# Mutational analysis of a nanobody designed against serine acetyltransferase

The target was serine acetyltransferase from the Terrabacteria group.

Target sequence: MKLFGAEIPTSVPVGEGFELAHGGFGVVVHSKSQIGKRVKIYPGVTLGRADIYRPASESRFEGIVIEDDVILAPGAKVLCKEGVLMVRRGTVVGANAVLLESTGENEIWAGMPARCVGKRE

Starting nanobody, numbered sequentially rather than by an antibody scheme: EVQLVESGGGLVQPGGSLRLSCAASGYPFSLLIMGWYRQAPGKGREFVAAIDNDGSTEYADSVKGRFTISRDNSKNTVYLQMNSLRAEDTAVYYCAARILVSYTFDYWGQGTQVTVSS

Computed backbone of the complex, before any changes:
Amino acid sequence: MKLFGAEIPTSVPVGEGFELAHGGFGVVVHSKSQIGKRVKIYPGVTLGRADIYRPASESRFEGIVIEDDVILAPGAKVLCKEGVLMVRRGTVVGANAVLLESTGENEIWAGMPARCVGKRE
Amino acid sequence: EVQLVESGGGLVQPGGSLRLSCAASGYPFSLLIMGWYRQAPGKGREFVAAIDNDGSTEYADSVKGRFTISRDNSKNTVYLQMNSLRAEDTAVYYCAARILVSYTFDYWGQGTQVTVSS
Repeated sequence: MKLFGAEIPTSVPVGEGFELAHGGFGVVVHSKSQIGKRVKIYPGVTLGRADIYRPASESRFEGIVIEDDVILAPGAKVLCKEGVLMVRRGTVVGANAVLLESTGENEIWAGMPARCVGKRE
Repeated sequence: EVQLVESGGGLVQPGGSLRLSCAASGYPFSLLIMGWYRQAPGKGREFVAAIDNDGSTEYADSVKGRFTISRDNSKNTVYLQMNSLRAEDTAVYYCAARILVSYTFDYWGQGTQVTVSS
């Protein structure tokens, strides 16, 4: 329902302590997503397919998993071309970053396309 | 909703083998971790084996070397190959599933009976 500022299908599992900052305005989450515990999602974040130029029947996209304690900063785009893209526990995806591949744990990713630029603490 | 249907249970002599199957539906199989639990009469449900979505496996000590868990994502199916069966393996075997972001198995099949008897 777009009137609530975010589009998160009811079929998407969401862990305890999930925070949708500022009501999640502009957040769009693909139905093949999973969201872990204490994840924080800021406005304008997208979890979606990277291969939108293909019909769904030809896509090799299988899902997006956001593990515990991940922070998705304002406007971050998590886009999966094929298989399952994993944003590992504790990772921060920076504002307006375009993440196109799985991360390690407790990393900081920034840019378009996003690159690992450090470790979280 | 994840739906799990087990098959392959039955009566087998000690030292024999059985292969259990569990078909999953209602959720993307590649986003599930699959497992097997068992429950003998009058006892609690105990862990047998698990296989995550990348193929990594874990086994209870009591079944290591005798049981093999595997999965076929093209058929949305997990298997338990049970060899060198013993009387203490007699139980109802349950297929279980959990999502990758959970630490507990929350989805369960109805169970299939395995009886090891001479």

All structures and binding outcomes described here were computed predictions, not measurements.

## Trial 1. Leu31Phe/Ile99Leu

The predicted effect of Leu31Phe/Ile99Leu was to weaken binding greatly. In the starting binder, Leu31 of CDR1 lay against target Lys32, Gly63 and Val84 and made a backbone hydrogen bond to target Gln34, while Ile99 of CDR3 touched target Pro13 and Gln34. The variant could not be placed reliably, and neither mutation could be blamed separately. The starting design remained the parent, meaning the best design so far.

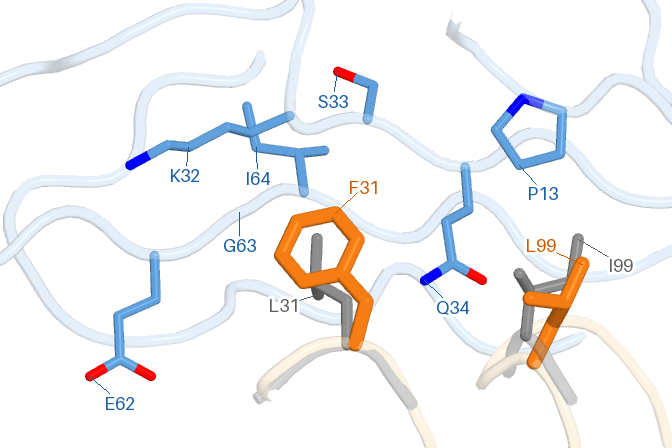
Leu31Phe/Ile99Leu near target Pro13, Lys32 and Gln34, with old side chains gray, new ones orange and target residues blue. Here and below, any dashes link polar atoms that lie close in one sampled model; the description keeps to bonds found in a majority of the models.

## Trial 2. Leu100Ile

With Leu100Ile, the binder was predicted to far outperform the parent, and the mutation was carried forward. Both residues at this CDR3 position made a backbone hydrogen bond to target Gln34 and rested on target Val65. Elsewhere, binder Tyr103 gained packing against target Asp68, and binder Ile99 lost contact with target Gln34. These small shifts did not explain the gain, although β-branched isoleucine may have favored an extended backbone suited to bonding with the target strand.

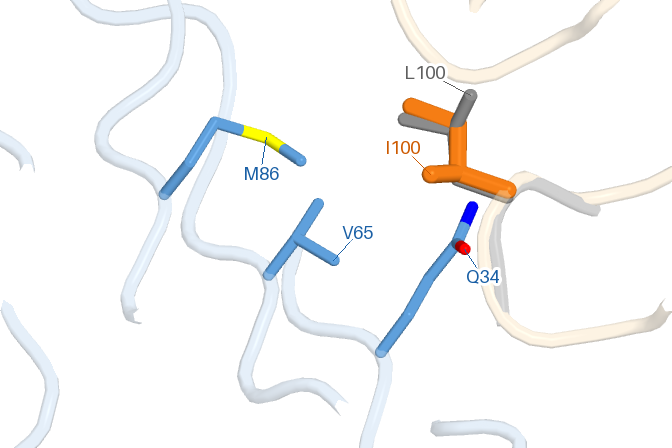
Leu100Ile beside target Gln34, Val65 and Met86.

## Trial 3. Asn53Gln/Ile100Tyr

When the binder carried Asn53Gln/Ile100Tyr, its computed affinity fell sharply. In CDR2, Asn53 had only grazed target Val84, whereas Gln53 lay against target Met86. Tyr100 kept the isoleucine's contacts, reached target Gly36, Glu67 and Asp68, and hydrogen-bonded to the Asp68 backbone. Binder Asp54 gained a salt bridge to target Arg88.

Binder Val101, however, gained contact with target Pro13 while losing its backbone hydrogen bond to target Gln34 and its packing against target Gly36. That disturbance may have outweighed the added contacts, and the parent was kept.

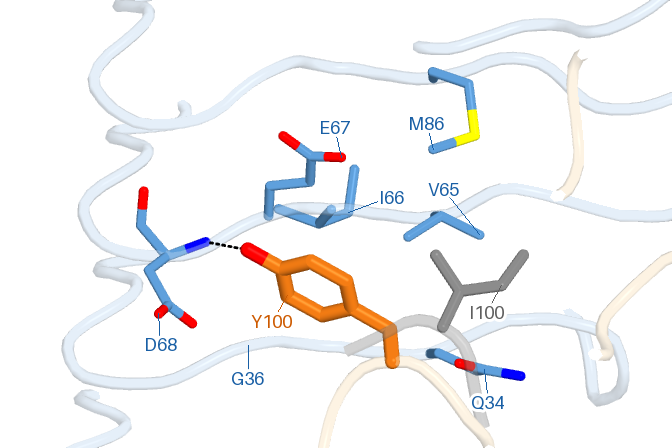
Ile100Tyr among target Gln34, Gly36, Val65, Glu67 and Asp68.

## Trial 4. Leu31Ala

Next to the parent, the Leu31Ala variant was predicted to bind far worse. Leu31 had covered target Lys32 and Val84, and with alanine no dependable binding arrangement emerged. A methyl group was probably too short to fill this nonpolar patch, even though the backbone could in principle still bond to target Gln34.

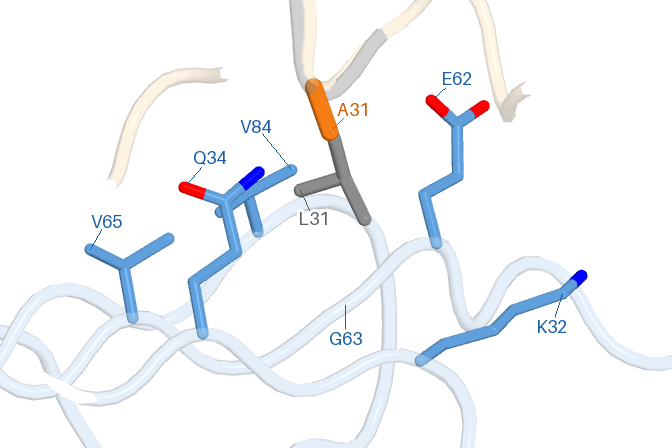
Leu31Ala overlaid on the parent's pose, near target Lys32, Gln34 and Val84.

## Trial 5. Leu31Ile/Val101Ala

The binder bearing Leu31Ile/Val101Ala was modelled as holding the target much less well than the parent. Its placement was uncertain. In the parent, Val101 of CDR3 lay along target Gln34, Ile35 and Gly36. Alanine would cover less of that surface, and isoleucine would move the branch point of the side chain facing target Val84. Either change could have been responsible.

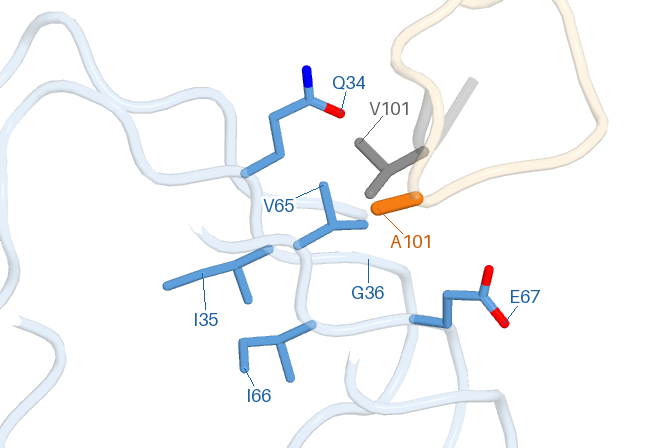
Val101Ala beside target Gln34, Ile35 and Gly36.

## Trial 6. Ile99Arg/Tyr103Asn

Ile99Arg/Tyr103Asn greatly weakened predicted binding. In the parent's CDR3, Ile99 touched target Pro13, while Tyr103 hydrogen-bonded to target Asp68 and Arg89 and leaned on Asp68. The variant had no reliable pose. A charge next to the nonpolar proline and the shorter reach of asparagine were both plausible causes.

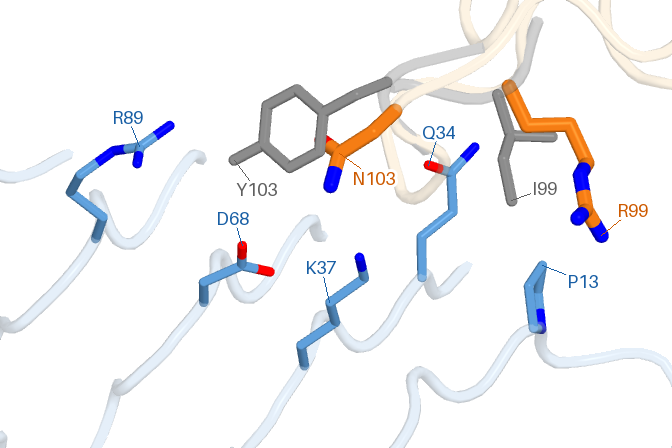
Ile99Arg/Tyr103Asn overlaid on the parent's pose, near target Pro13, Asp68 and Arg89.

## Trial 7. Ile100Tyr/Tyr103His

With Ile100Tyr/Tyr103His, the binder was predicted to perform about like the parent, which was retained. Tyr100 preserved the backbone bond to target Gln34 and spanned target Val65 and Met86. His103 kept a hydrogen bond to target Asp68 but not the tyrosine's other contacts, and binder Ile99 regained contact with target Gln34. An aromatic ring could therefore be accommodated at position 100, at least alongside His103.

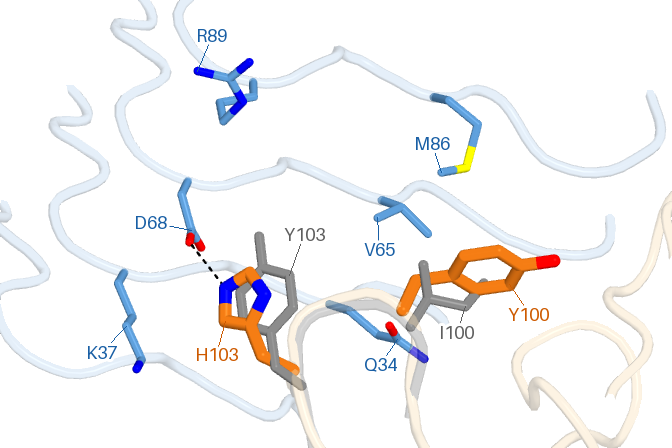
Ile100Tyr/Tyr103His near target Val65, Asp68, Met86 and Arg89.

## Trial 8. Ile33Ala

When the binder carried Ile33Ala, its expected affinity held roughly steady, and the parent was unchanged. Neither residue at this CDR1 position made persistent contact with the target, which may explain the tolerance. Binder Tyr103 lost its packing against target Asp68 at no evident cost.

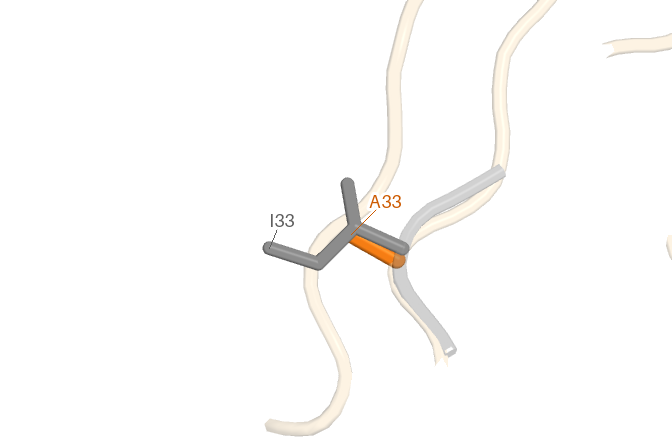
Ile33Ala, with no target residue close enough to be drawn.

## Trial 9. Tyr103Leu

Compared with the parent, the Tyr103Leu variant was computed to bind far worse. No credible complex was obtained. A leucine side chain cannot reproduce the tyrosine's hydrogen bonds to target Asp68 and Arg89, and a purely nonpolar group probably suited this charged patch poorly.

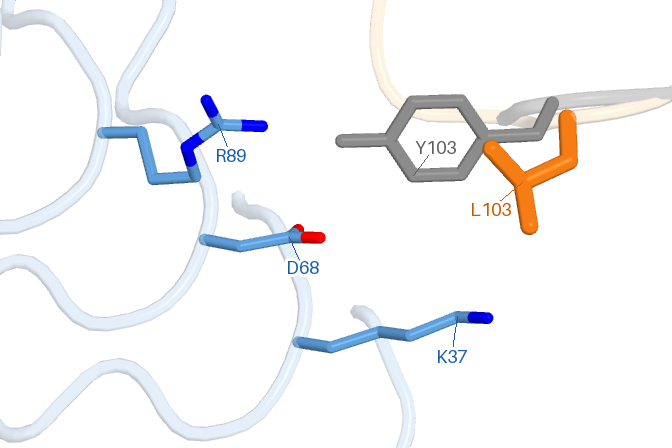
Tyr103Leu near target Lys37, Asp68 and Arg89.

## Trial 10. Ile33Ala/Tyr103Arg

The binder bearing Ile33Ala/Tyr103Arg was predicted to hold the target better than the parent, and both mutations were carried forward. Ala33 stayed out of the interface, Arg103 replaced the tyrosine's bonds with no lasting contact, and binder Ile99 again touched target Gln34.

Because Ile33Ala alone had been neutral, the gain pointed to arginine, at least in this pairing. The contacts did not explain it, although longer-range attraction to target Asp68 was one possibility.

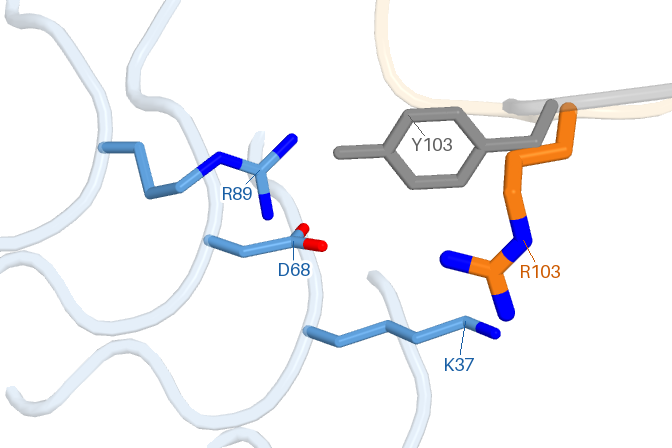
Tyr103Arg near target Lys37, Asp68 and Arg89.

## Trial 11. Ile100Ser

The modelled effect of Ile100Ser was to weaken binding severely. Ile100 had rested on target Val65 while its backbone bonded to target Gln34, and the serine variant could not be positioned with confidence. Small, polar serine probably lacked the hydrophobic surface that leucine, isoleucine and tyrosine had each offered Val65.

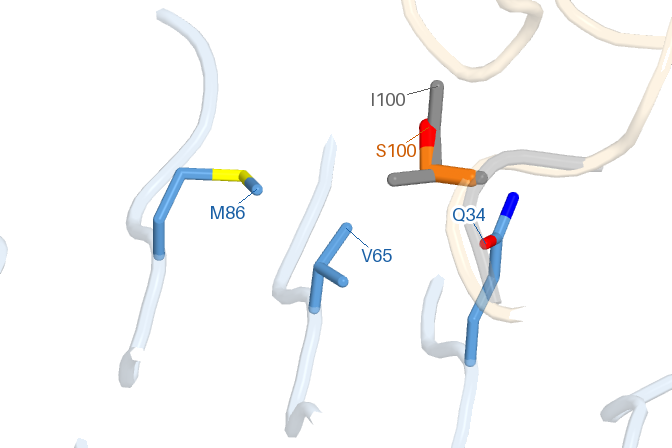
Ile100Ser beside target Gln34, Val65 and Met86.

## Trial 12. Leu31Phe/Arg103Ser

With Leu31Phe/Arg103Ser, the binder was predicted to fall far short of the parent. Its binding geometry was unresolved. Phenylalanine may have been too bulky for the space Leu31 occupied between target Lys32, Gly63 and Val84, consistent with trial 1. However, serine also removed the charge at binder position 103, so the ring's effect was not isolated.

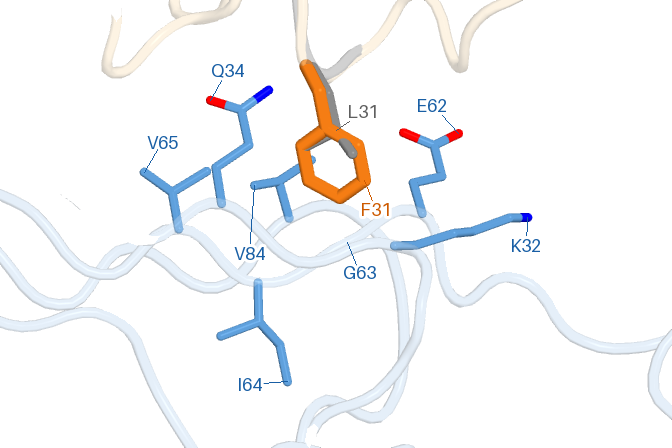
Leu31Phe overlaid on the parent's pose, near target Lys32, Gly63 and Val84.

## Trial 13. Ser30Asn/Arg103Ala

When the binder carried Ser30Asn/Arg103Ala, its predicted affinity dropped steeply. Asn30 in CDR1 touched and hydrogen-bonded to target Glu62, as serine had, and neither Arg103 nor Ala103 engaged the target steadily. Only the contact between binder Ile99 and target Gln34 disappeared, so the contacts offered little explanation for so large a loss.

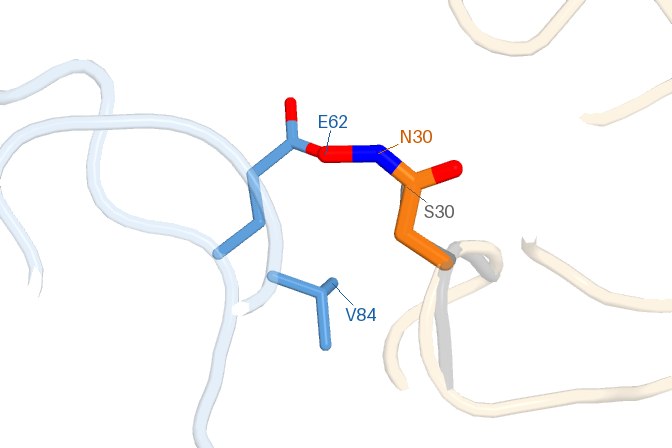
Ser30Asn near target Glu62 and Val84.

## Trial 14. Leu31Gln

Relative to the parent, the Leu31Gln variant was expected to bind far worse. The leucine's fit against target Lys32, Gly63 and Val84 gave way to an uncertain pose. Glutamine is similar in size but polar, so this result and that of Leu31Ala suggested a need for both bulk and hydrophobicity.

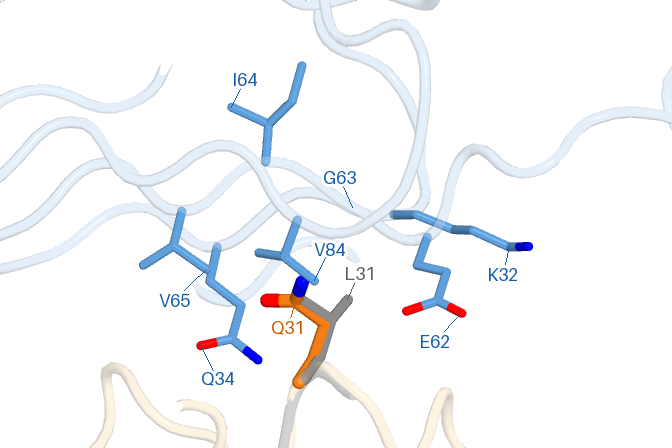
Leu31Gln overlaid on the parent's pose, near target Lys32, Gly63 and Val84.

## Trial 15. Ile99Arg

The binder bearing Ile99Arg was computed to hold the target much more weakly than the parent. Ile99 had lain against target Pro13 and Gln34, and the variant found no well-defined position. A long, charged side chain was probably a poor partner for the proline ring. This mutation alone might also have accounted for trial 6.

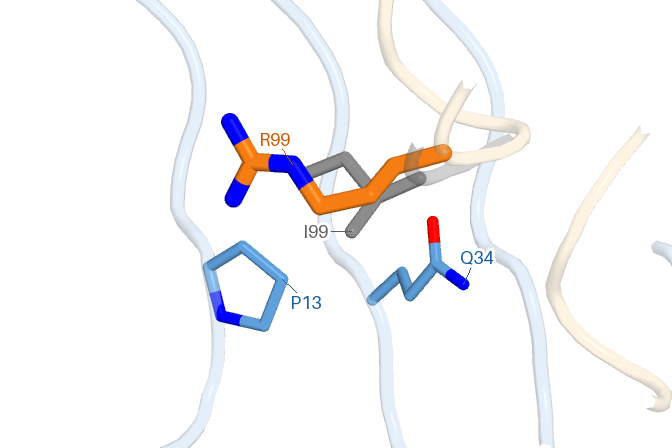
Ile99Arg beside target Pro13 and Gln34.

## Trial 16. Leu31Gln/Arg103Ser

Leu31Gln/Arg103Ser sharply weakened predicted binding. No reliable interface remained to compare with the leucine's packing around target Val84. Since Leu31Gln had done the same alone, the trial showed only that serine at binder position 103 did not rescue it.

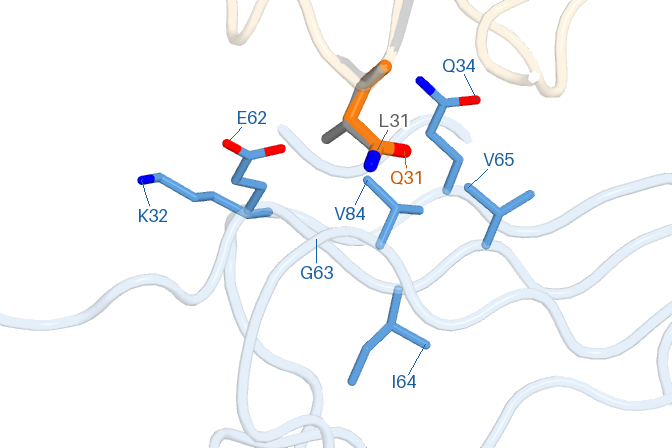
Leu31Gln superimposed on the parent's pose, among target Lys32, Gln34, Gly63 and Val84.

## Trial 17. Tyr27Trp

With Tyr27Trp, the binder was predicted to underperform the parent by a wide margin. Tyr27 of CDR1 had hydrogen-bonded to target Gln34, and the variant's placement was unreliable. Tryptophan lacks the hydroxyl and has a larger ring system, so it may have lost that bond or crowded the site.

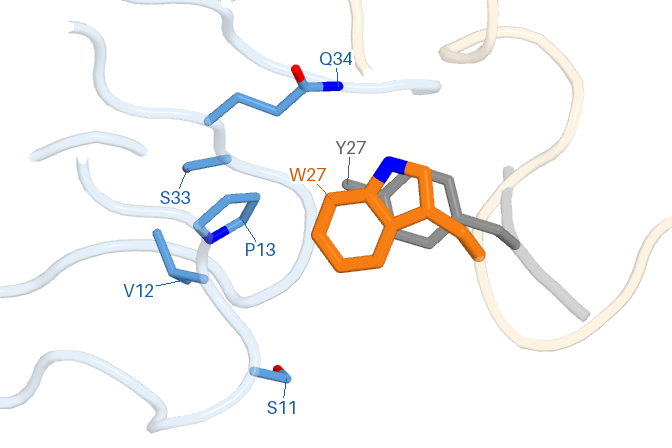
Tyr27Trp near target Ser11, Pro13 and Gln34.

## Trial 18. Tyr27Phe/Ile100Phe

When the binder carried Tyr27Phe/Ile100Phe, its modelled affinity fell greatly. No convincing pose was found. Phe27 lacked a hydroxyl for target Gln34, while Phe100 replaced the branched side chain over target Val65 with a ring. The tolerance of Tyr100 in trial 7 made the missing hydroxyl at position 27 a reasonable suspect, but neither mutation was tested alone.

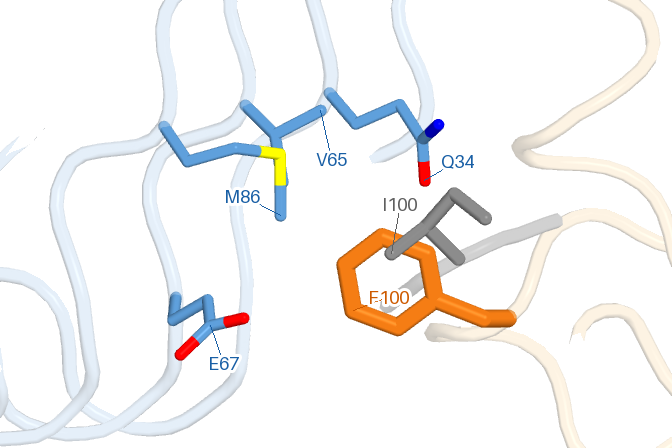
Ile100Phe beside target Gln34, Val65, Glu67 and Met86.

## Trial 19. Asp54Gln/Arg103His

Next to the parent, the Asp54Gln/Arg103His variant was predicted to bind better, and both mutations were kept. In CDR2, the salt bridge from Asp54 to target Arg88 was exchanged for packing of Gln54 against target Met86. His103 hydrogen-bonded to target Asp68, where arginine had made no stable contact, and binder Ile99 lost contact with target Gln34. Exposed salt bridges often contribute little, so the new contacts may have more than compensated, but neither mutation could be credited separately.

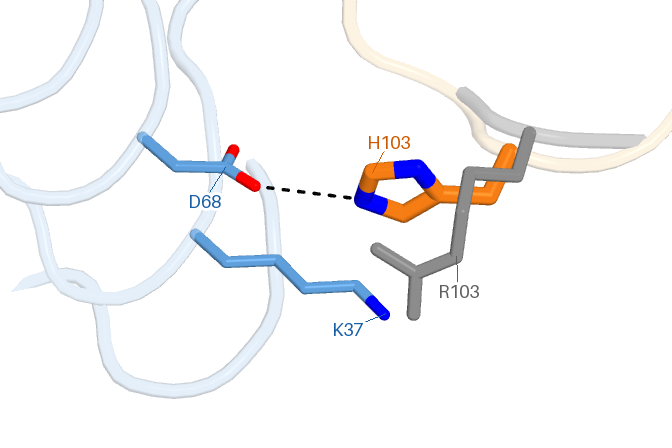
Arg103His near target Lys37 and Asp68.

## Best design and features favored by the predictions

The best design carried Ile33Ala/Asp54Gln/Leu100Ile/Tyr103His relative to the start. It was predicted to bind far better than the starting nanobody, through a confidently modelled interface.

Final sequence: EVQLVESGGGLVQPGGSLRLSCAASGYPFSLLAMGWYRQAPGKGREFVAAIDNQGSTEYADSVKGRFTISRDNSKNTVYLQMNSLRAEDTAVYYCAARIIVSHTFDYWGQGTQVTVSS

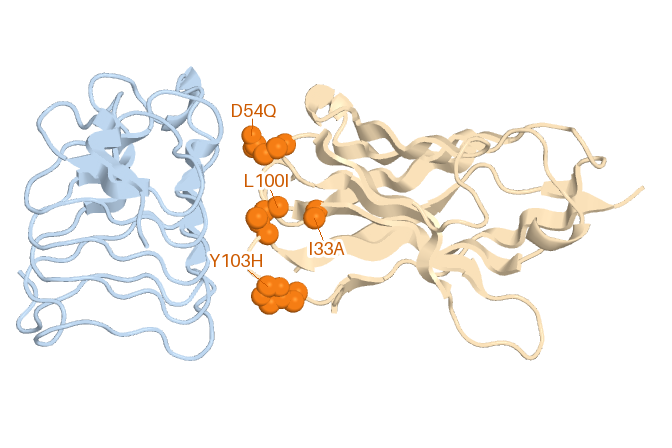
The final complex, with the target pale blue, the binder pale orange and side chains that differ from the start shown as orange spheres.

The predictions favored a binder organized around target Gln34, which hydrogen-bonded to binder Tyr27 and made backbone hydrogen bonds with binder Leu31, Ile100 and Val101. Aliphatic side chains surrounded these bonds: leucine at binder position 31 against target Lys32, Gly63 and Val84, isoleucine at 99 against target Pro13, and valine at 101 along target Gln34 to Gly36. At position 100, over target Val65, isoleucine was strongly preferred to leucine, and tyrosine was tolerated in only one of its pairings.

Toward the edges, the predictions favored polar residues. Binder position 103, near target Asp68, accepted sizeable side chains able to form hydrogen bonds, namely histidine, arginine and tyrosine. Binder Ser30 met target Glu62 and binder Gln54 met target Met86, although neither position, nor 101, was varied alone. Position 33 did not need a large side chain.

The changes to avoid were shrinking Leu31 or making it polar, and introducing tryptophan at 27, arginine at 99, serine at 100 or leucine at 103. Added contacts did not ensure better predicted binding, and preserving the hydrogen bonds around target Gln34 appeared to matter more.